# Fitting a minibinder to a Nudix hydrolase domain

A glutamate on one loop of the target, a Nudix hydrolase domain-containing protein, meets a leucine and two arginines from an 84-residue minibinder. Every structure and binding verdict here comes from computation, not experiment.

Target sequence: MYKVFVNDRPIIFTSSLKNEENYPVLKIKDIVIRRIINQVKTGKLKGVYLYSKTLELDWQSFCEDYNMIKAGGGLVCNQKKELLFIFRARKWDLPKGRIHQNENIEETAIREVEEECGISGVSIKKFLLNTYHFYYHERKLRLKKIYWYLMYTDYSGKLTPLSEEGIKRVQFKNPIQVSTALQNTYANVRSVLKEYYKLKE

Starting binder: NSPERRQEYIDDIAELQRELPELIAALAASGSPKPRITYLRRIFRATKRIARLQRILAGEISEEDDDNYSSDEVDEEFEQLLAQ

Predicted structure:
């Protein structure tokens, strides 16, 4: 299944009729996708399942139609087992950013973490998951795919928020502070943490 | 626009305006191409961020547009300028 967030509300592309949430289930062949996106954006729909028997083909077509942008980001763990968060637009978030020319997505993820937080010595431990969301640029709807990596650092120096990105704070958080931050964050960040906590089961 | 949100934008502009001379000085002191490109990108981002915040304060674009702000498009523009 593929979950795409619009204003923190999910559009879930699935081939399964056994669904965890009580959202409407619509057949992807029977709907106009742009209309559904607008209904989720405005909150007329709190979420929706888009059912398809040919899920992978329909998902690929959807991604092509919206000119999907690739980004990389990280859930960074330090020696104290704290997790690195940024604060921007009045919400806690994870460091991430768009791929540049002449770099691969893993290089992007490390670079964005180090740039946005003012740290060094970050290395990837493993891939966690992809997340997807819509955003608007000049009234055009754009789809962003973020590759999320579990990362490690032994960095213990000063944290410096990248102010030109609107980042107000950068902080390594202990488990209690993480729980608090997840009450004021994006749905995609909650998905990243959910995946991380599955590794600890 | 609430008065608290407007004051936040004003403060952000002032912070970026204080940082710009430091970035320009760091660029001038840099001799290697990679550090120079990094400082140029940061100057470009800061300049674009200031201009965007000024447009919000002027009512030309909405606060919702700023809540979804991303430097992705600014970075695209910068890369195009570098290619010239």
């Amino acid at each position: 299944m593929y979950k795409v967030f619009v204003n923190d509300r999910p559009i879930i592309f699935t081939s399964s009729l056994k669904n965890e949430e009580n959202y409407p289930v619509l057949k992807i062949k029977d709907i106009v996708i742009r209309r559904i996106i607008n209904q989720v954006k405005t909150g007329k729909l709190k979420g929706v399942y888009l059912y398809s028997k040919t899920l992978e083909l329909d998902w690929q077509s959807f991604c092509e139609d919206y000119n999907m942008i690739k980004a990389g980001g990280g859930l960074v763990c330090n020696q104290k087992k704290e997790l690195l968060f940024i604060f921007r637009a009045r919400k806690w978030d994870l460091p991430k950013g768009r791929i540049h020319q002449n770099e691969n997505i893993e290089e992007t993820a490390i670079r964005e973490v180090e740039e946005e937080c003012g740290i060094s010595g970050v290395s990837i431990k493993k891939f966690l998951l992809n997340t997807y969301h819509f955003y608007y640029h000049e009234r055009k709807l754009r789809l962003k795919k973020i590759y999320w990596y579990l990362m490690y650092t032994d960095y213990s120096g000063k944290l410096t928020p990248l102010s030109e990105e609107g980042i107000k704070r950068v902080q390594f958080k202990n488990p209690i502070q993480v729980s608090t931050a997840l009450q004021n964050t994006y749905a995609n960040v909650r998905s990243v943490l959910k995946e991380y906590y599955k590794l600890k089961e | 626009n609430s008065p608290e949100r407007r004051q936040e934008y004003i403060d952000d502009i002032a912070e970026l305006q204080r940082e710009l001379p430091e970035l320009i000085a760091a660029l001038a002191a840099s001799g290697s191409p990679k550090p120079r490109i990094t400082y140029l990108r940061r100057i470009f981002r800061a300049t674009k961020r200031i201009a965007r915040l000024q447009r919000i304060l002027a009512g030309e674009i909405s606060e919702e547009d700023d809540d979804n702000y991303s430097s992705d498009e600014v970075d695209e523009e910068f890369e195009q300028l570098l290619a010239q």

That glutamate is target Glu164, followed by the acidic Glu165. Much of the remaining site is basic, including Arg90, Arg98, Arg142, Lys144 and Lys168. Each mutant alters the template, the best binder so far, and changes carry forward only where stated.

## The basic patches and the acidic loop

Should I prioritize a mutant with glutamate 8 to glutamine, aspartate 12 to glutamate, serine 71 to histidine and glutamate 73 to tyrosine?

Prediction: No, computed binding falls sharply. In the template, Glu8, Asp12 and Glu73 form salt bridges with target Arg90, Lys168 and Arg142, while Ser71 hydrogen-bonds to target Glu165. The mutant cannot be placed reliably, so lost charge and added bulk are only possible causes.

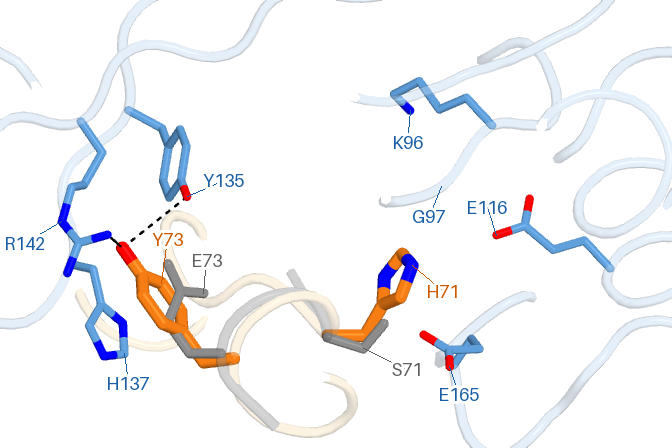
Glutamate 73 to tyrosine and serine 71 to histidine (old side chains gray, new orange), with target Tyr135, Arg142 and Glu165 (blue). In every panel, a dashed line is a polar contact in that particular model; the description keeps to bonds found in a majority of the models.

Would binding be better or worse after glutamate 19 to histidine, arginine 41 to asparagine, arginine 42 to histidine and aspartate 67 to glutamine?

Prediction: Worse, apparently. Both histidines hydrogen-bond to target Glu164, but position 42 loses its salt bridge there. Gln67 gives up another, to target Arg90, and Asn41 only grazes target His100. New contacts seem not to repay these losses.

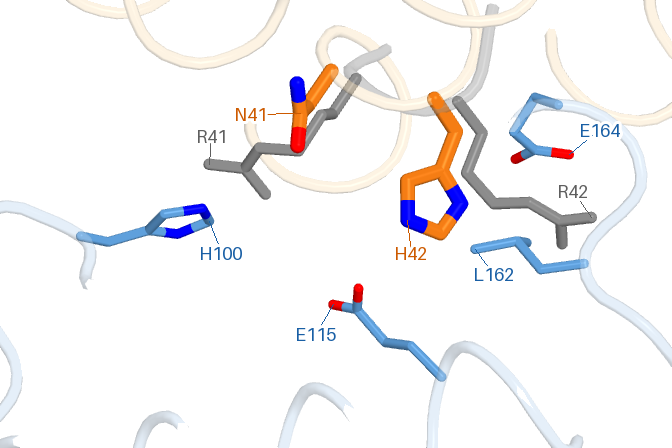
Arginine 42 to histidine and arginine 41 to asparagine, with target His100 and Glu164.

For tighter binding, is it worth synthesizing arginine 5 to tyrosine, glutamate 15 to aspartate, arginine 41 to lysine and glutamate 73 to arginine together?

Prediction: No, this mutant probably binds worse. Position 73 loses its hydrogen bond to target Tyr135 and its salt bridge to target Arg142, Lys41 leaves target His100, and the binder shifts. A positive charge plausibly suits the Arg142 patch poorly.

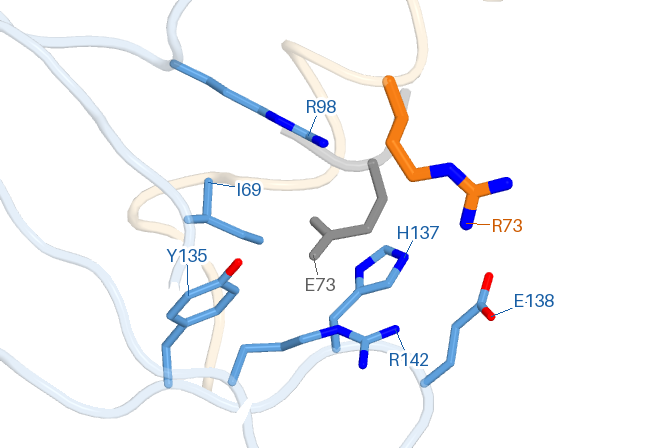
Glutamate 73 to arginine, with target Arg98, Tyr135, His137 and Arg142.

Do arginine 41 to leucine and arginine 42 to isoleucine damage binding?

Prediction: They do; modelled binding suffers badly. The template's Arg41 rests against target His100, and its Arg42 pairs with target Glu164. Short, branched hydrocarbons lack arginine's reach and charge, which may explain why no dependable complex emerges.

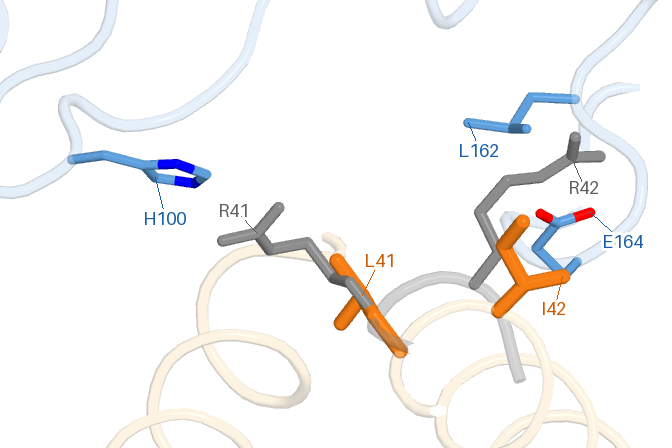
Arginine 42 to isoleucine and arginine 41 to leucine, with target His100, Leu162 and Glu164.

## Helix 4 and the target's strands

How does affinity respond to glutamate 73 to aspartate and glutamate 76 to isoleucine?

Prediction: Computed affinity rises, and this mutant becomes the template. The shorter Asp73 keeps the bonds to target Tyr135 and Arg142. Ile76 gives up salt bridges to target Arg98 and Arg142 but still lies against Arg98, which now pairs with binder Glu79. An arginine offers a hydrocarbon stem and a charged tip, so giving each a suitable partner may help.

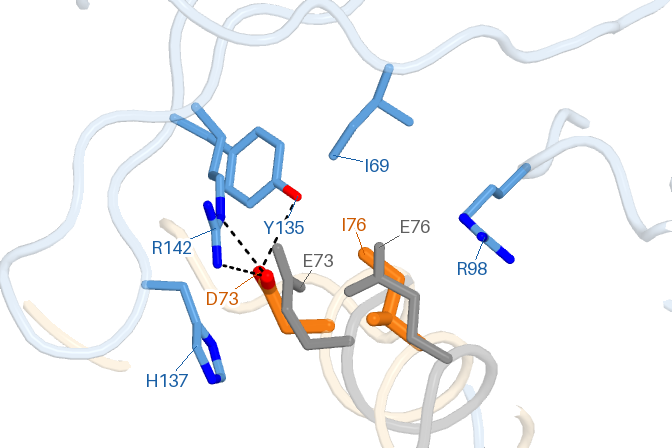
Glutamate 73 to aspartate and glutamate 76 to isoleucine, with target Arg98, Tyr135 and Arg142.

Does arginine 5 to tyrosine with aspartate 75 to leucine deserve priority?

Prediction: No, expected binding drops steeply. Tyr5 still touches target Arg90, without the former repulsion, and Leu75 settles against target His100, which the aspartate only brushes. These seemingly benign contacts do not explain the drop.

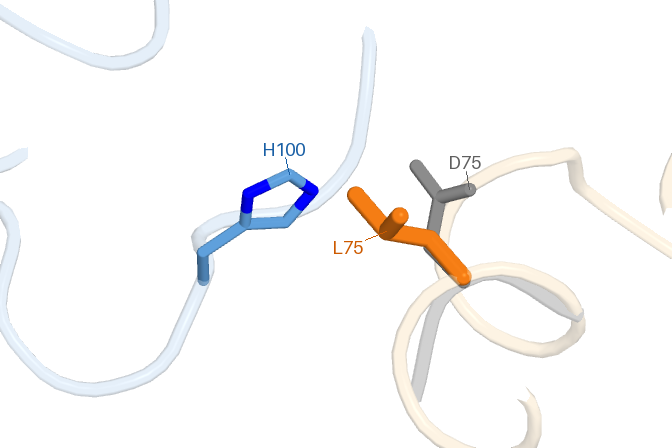
Aspartate 75 to leucine near target His100, with the old binder overlaid on the new pose.

Is binding better or worse with serine 70 to threonine, serine 71 to threonine, aspartate 72 to asparagine and aspartate 73 to glutamate?

Prediction: Worse, it seems. Thr70 leaves target Tyr135, Thr71 touches target Glu165 without the hydrogen bond, and neutral Asn72 loses the salt bridge to target Lys144. Glu73 preserves its position's bonds, so suspicion falls on the other changes.

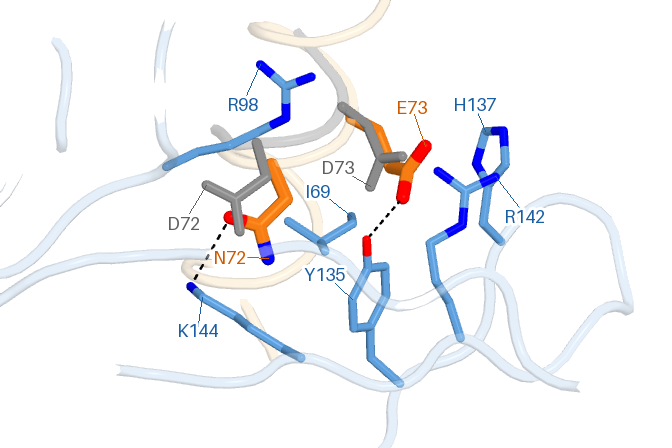
Aspartate 73 to glutamate and aspartate 72 to asparagine, with target Tyr135, Arg142 and Lys144.

## Helices 1 and 2 against the target's loops

Is a mutant with tyrosine 9 to arginine, aspartate 12 to glutamate, arginine 41 to glutamine and arginine 45 to leucine worth making?

Prediction: No, it probably binds far worse. Glu12 retains its charge yet loses the salt bridge to target Lys168, suggesting that length matters. Leu45 loses the bridge to target Glu165, and Gln41 scarcely reaches target His100.

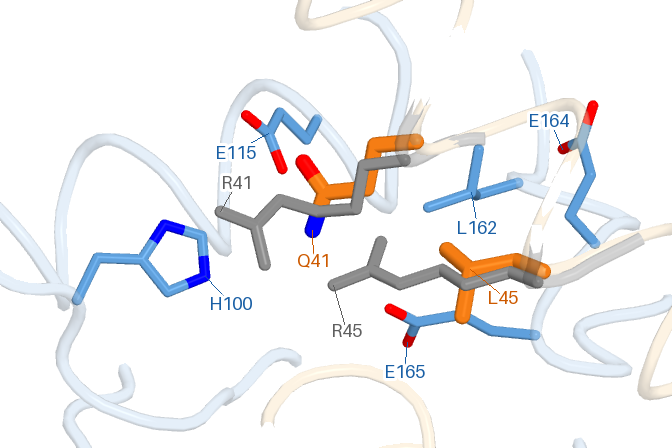
Arginine 45 to leucine and arginine 41 to glutamine, with target His100, Glu164 and Glu165.

Do arginine 5 to glutamine and leucine 16 to serine harm binding?

Prediction: They do, and the computed loss is large. Gln5 stays against target Arg90, but the small, polar Ser16 loses leucine's contact with target Ser163 and Glu164. That missing packing is the likelier cause, though neither change is tested alone.

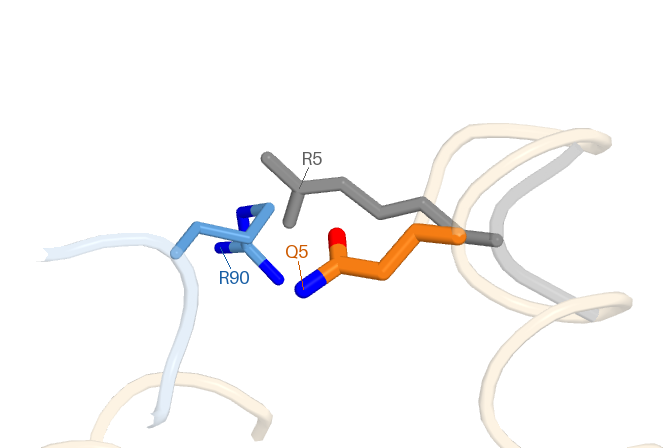
Arginine 5 to glutamine, with target Arg90.

What happens to affinity after arginine 5 to serine, arginine 41 to methionine, arginine 45 to isoleucine and glutamate 79 to alanine?

Prediction: Modelled affinity falls a long way. Positions 45 and 79 lose their salt bridges to target Glu165 and Arg98, while Ser5 and Met41 make little or no contact. The binder also moves, breaking its Ser71 hydrogen bond, so the damage may be cumulative.

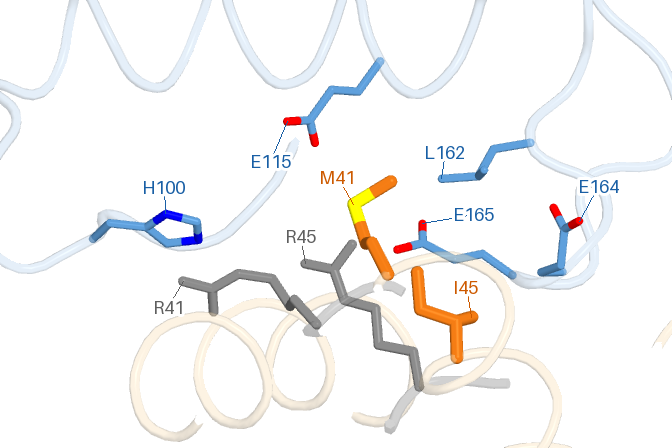
Arginine 45 to isoleucine and arginine 41 to methionine, with target His100, Glu164 and Glu165.

## The loop leading into helix 4

Should I prioritize asparagine 68 to isoleucine with serine 71 to histidine?

Prediction: No, computed binding falls. Ile68 turns a glancing contact with target Tyr136 into packing, and His71 retains serine's hydrogen bond to target Glu165. The contacts leave this decline unexplained.

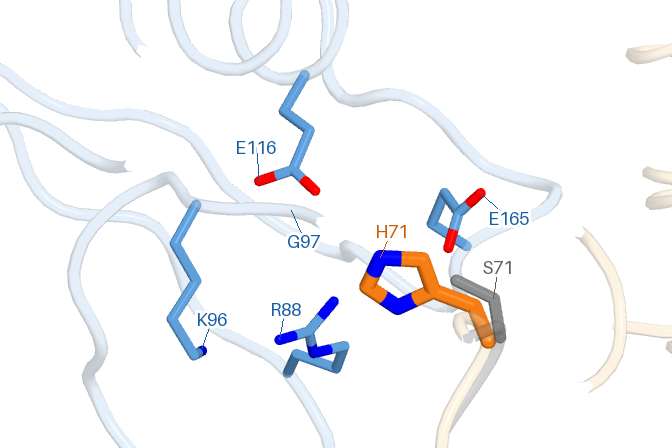
Serine 71 to histidine, with target Arg88, Lys96 and Glu165.

Would the binder bind better or worse after arginine 41 to threonine, tyrosine 69 to glutamate, isoleucine 76 to glutamate and glutamate 79 to methionine?

Prediction: Worse, apparently. The binder shifts, and position 69 trades a backbone hydrogen bond with target Arg88 for bonds to target His133 and Lys144. Thr41 leaves target His100. Neither Glu76 nor Met79 forms a salt bridge with target Arg98, which may contribute.

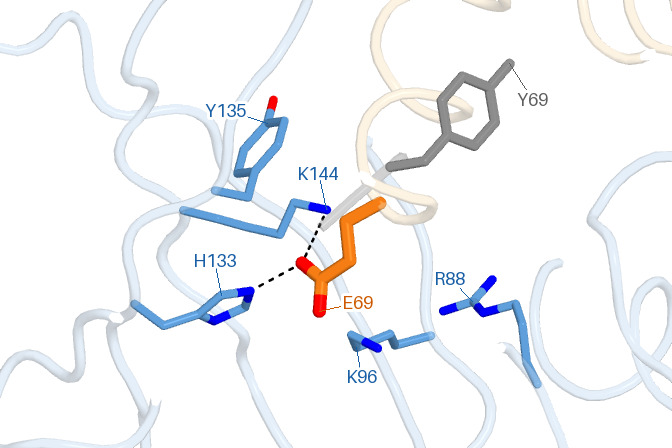
Tyrosine 69 to glutamate near target Arg88, His133 and Lys144, with the old binder overlaid on the new pose.

## Helices 2 and 4 across the site

For tighter binding, should I synthesize a mutant with arginine 41 to lysine, arginine 42 to tyrosine, arginine 45 to methionine and aspartate 73 to alanine?

Prediction: Probably not; modelled binding looks unchanged. Salt bridges to target Glu164, Glu165 and Arg142 disappear. However, Tyr42 and Met45 lie against target Leu162 and Glu164, and Lys41 pairs with target Glu115. Broad packing may partly substitute for charge on this loop.

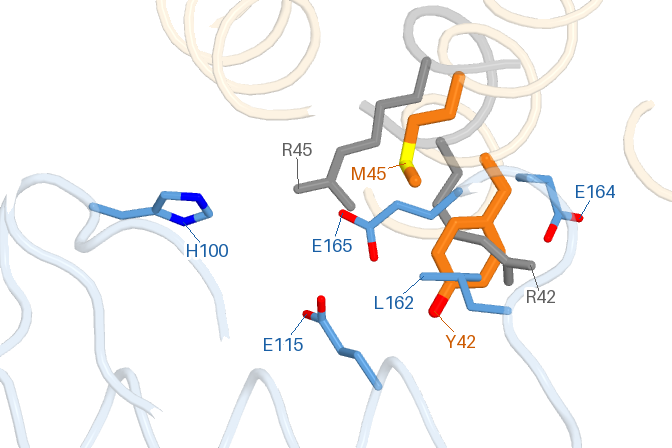
Arginine 45 to methionine and arginine 42 to tyrosine, with target Leu162, Glu164 and Glu165.

Is binding damaged by arginine 45 to lysine, serine 71 to asparagine, aspartate 72 to lysine and glutamate 79 to asparagine?

Prediction: It is; expected binding suffers severely. Lys45 keeps arginine's contacts, but positions 71, 72 and 79 lose their bonds to target Glu165, Lys144 and Arg98, and the binder is displaced. Reversing the charge at 72 probably brings repulsion from those basic residues.

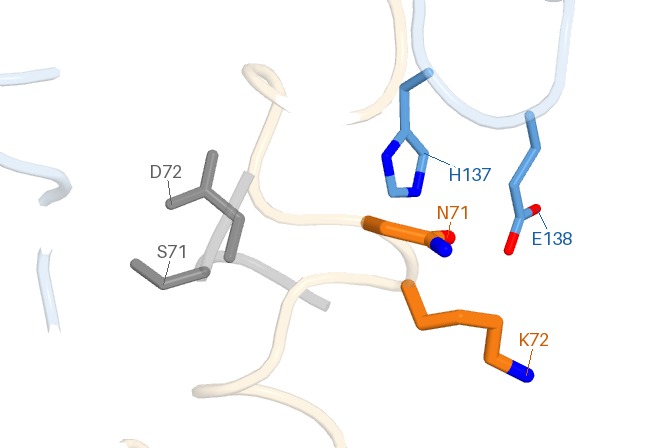
Aspartate 72 to lysine and serine 71 to asparagine, with target His137 and Glu138 and the old binder overlaid on the new pose.

How does affinity respond to alanine 26 to glutamate, arginine 45 to histidine, arginine 52 to methionine and aspartate 65 to alanine?

Prediction: Computed affinity rises, and all four changes enter the template. His45 stays against target Glu164 but loses the salt bridge to target Glu165. The other changed positions make no lasting target contact before or after. Elsewhere, binder Glu8 pairs with target Arg90, and binder Asp12 and Arg49 gain packing against target Lys168 and Gly166, so the benefit may be indirect.

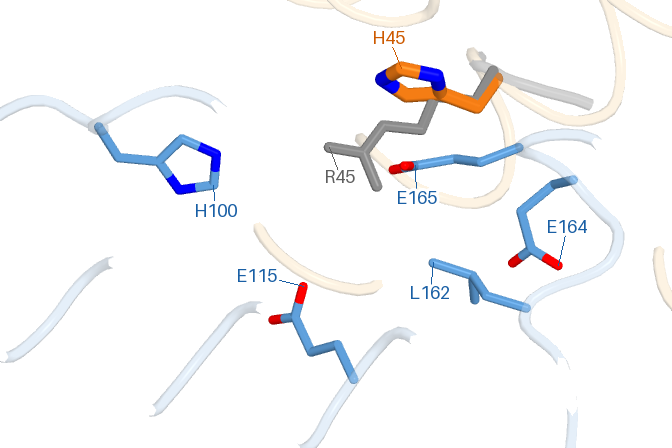
Arginine 45 to histidine, with target Leu162, Glu164 and Glu165.

Should a mutant with arginine 41 to tyrosine, alanine 46 to valine, arginine 49 to leucine and aspartate 72 to serine get priority?

Prediction: No, modelled binding plunges. In the template these positions touch target His100, Glu164, Gly166 and Lys144, respectively. The mutant has no trustworthy bound arrangement, so losing the Asp72 salt bridge is just one candidate cause.

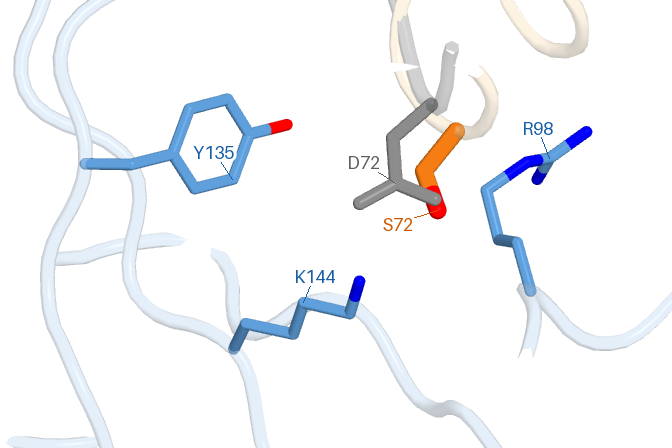
Aspartate 72 to serine near target Arg98, Tyr135 and Lys144, with the mutant overlaid on the template's pose.

Is binding better or worse after alanine 46 to serine and aspartate 73 to glutamate?

Prediction: Neither, it should be similar. Ser46 eases away from target Glu164. Glu73 loses a hydrogen bond to target His137 but keeps the bonds to target Tyr135 and Arg142, suggesting that either acid fits.

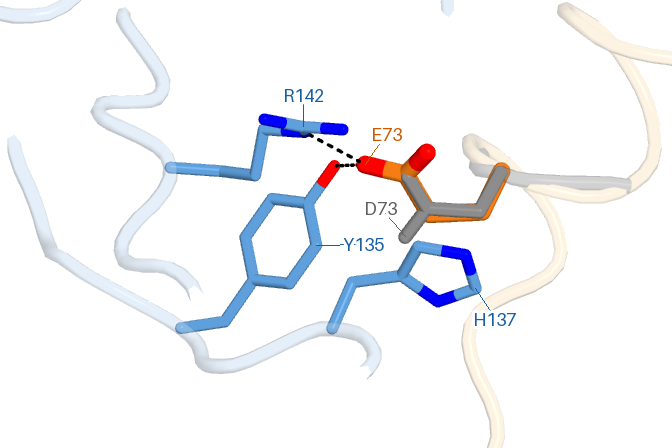
Aspartate 73 to glutamate, with target Tyr135, His137 and Arg142.

Is leucine 40 to glycine with alanine 46 to serine worth making for tighter binding?

Prediction: Probably not; computed binding holds steady. Neither leucine nor glycine at 40 engages the target, and Ser46 only skims target Glu164. Alanine's closer contact there appears dispensable.

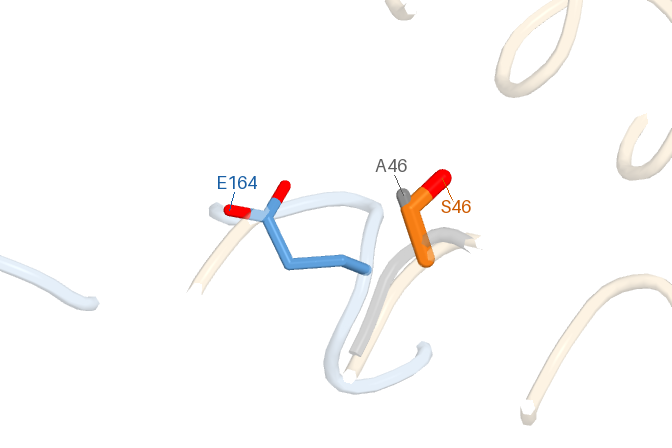
Alanine 46 to serine, with target Glu164.

## The whole interface

The best design combines glutamate 73 to aspartate and glutamate 76 to isoleucine with alanine 26 to glutamate, arginine 45 to histidine, arginine 52 to methionine and aspartate 65 to alanine. Its interface is confidently modelled, and it is predicted to bind far better than the starting binder.

Final binder: NSPERRQEYIDDIAELQRELPELIAELAASGSPKPRITYLRRIFHATKRIAMLQRILAGEISEEADDNYSSDDVDIEFEQLLAQ

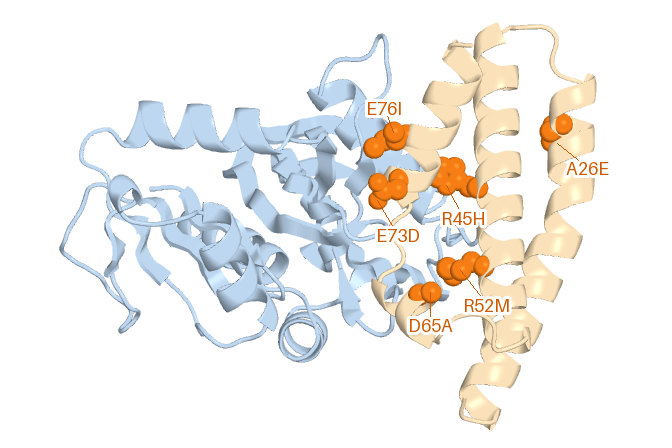
The final complex, with the target pale blue, the binder pale orange and side chains that differ from the start as orange spheres.

On binder helix 4, the predictions favor acids facing the target's basic strands: Asp72 for target Lys144, either acid at 73 for target Tyr135 and Arg142, and Asp75 and Glu79 for target Arg98. They also favor nonpolar Ile76 against that arginine and a small hydrogen-bond donor, Ser71, at target Glu165.

On helices 1 and 2, they favor Glu8 and Asp12 opposite target Arg90 and Lys168, Arg41 against target His100, and Leu16, Arg42 and His45 around target Glu164. Position 45 needs no salt bridge, and Tyr42 with Met45 is tolerated in one combination.

The predictions argue against positive charge at binder positions 72 or 73, neutralizing 72 or 75, enlarging 71, shrinking 16, and placing branched hydrocarbons at 41, 42 or 45. Because every mutant combines several changes, each of these preferences remains an inference.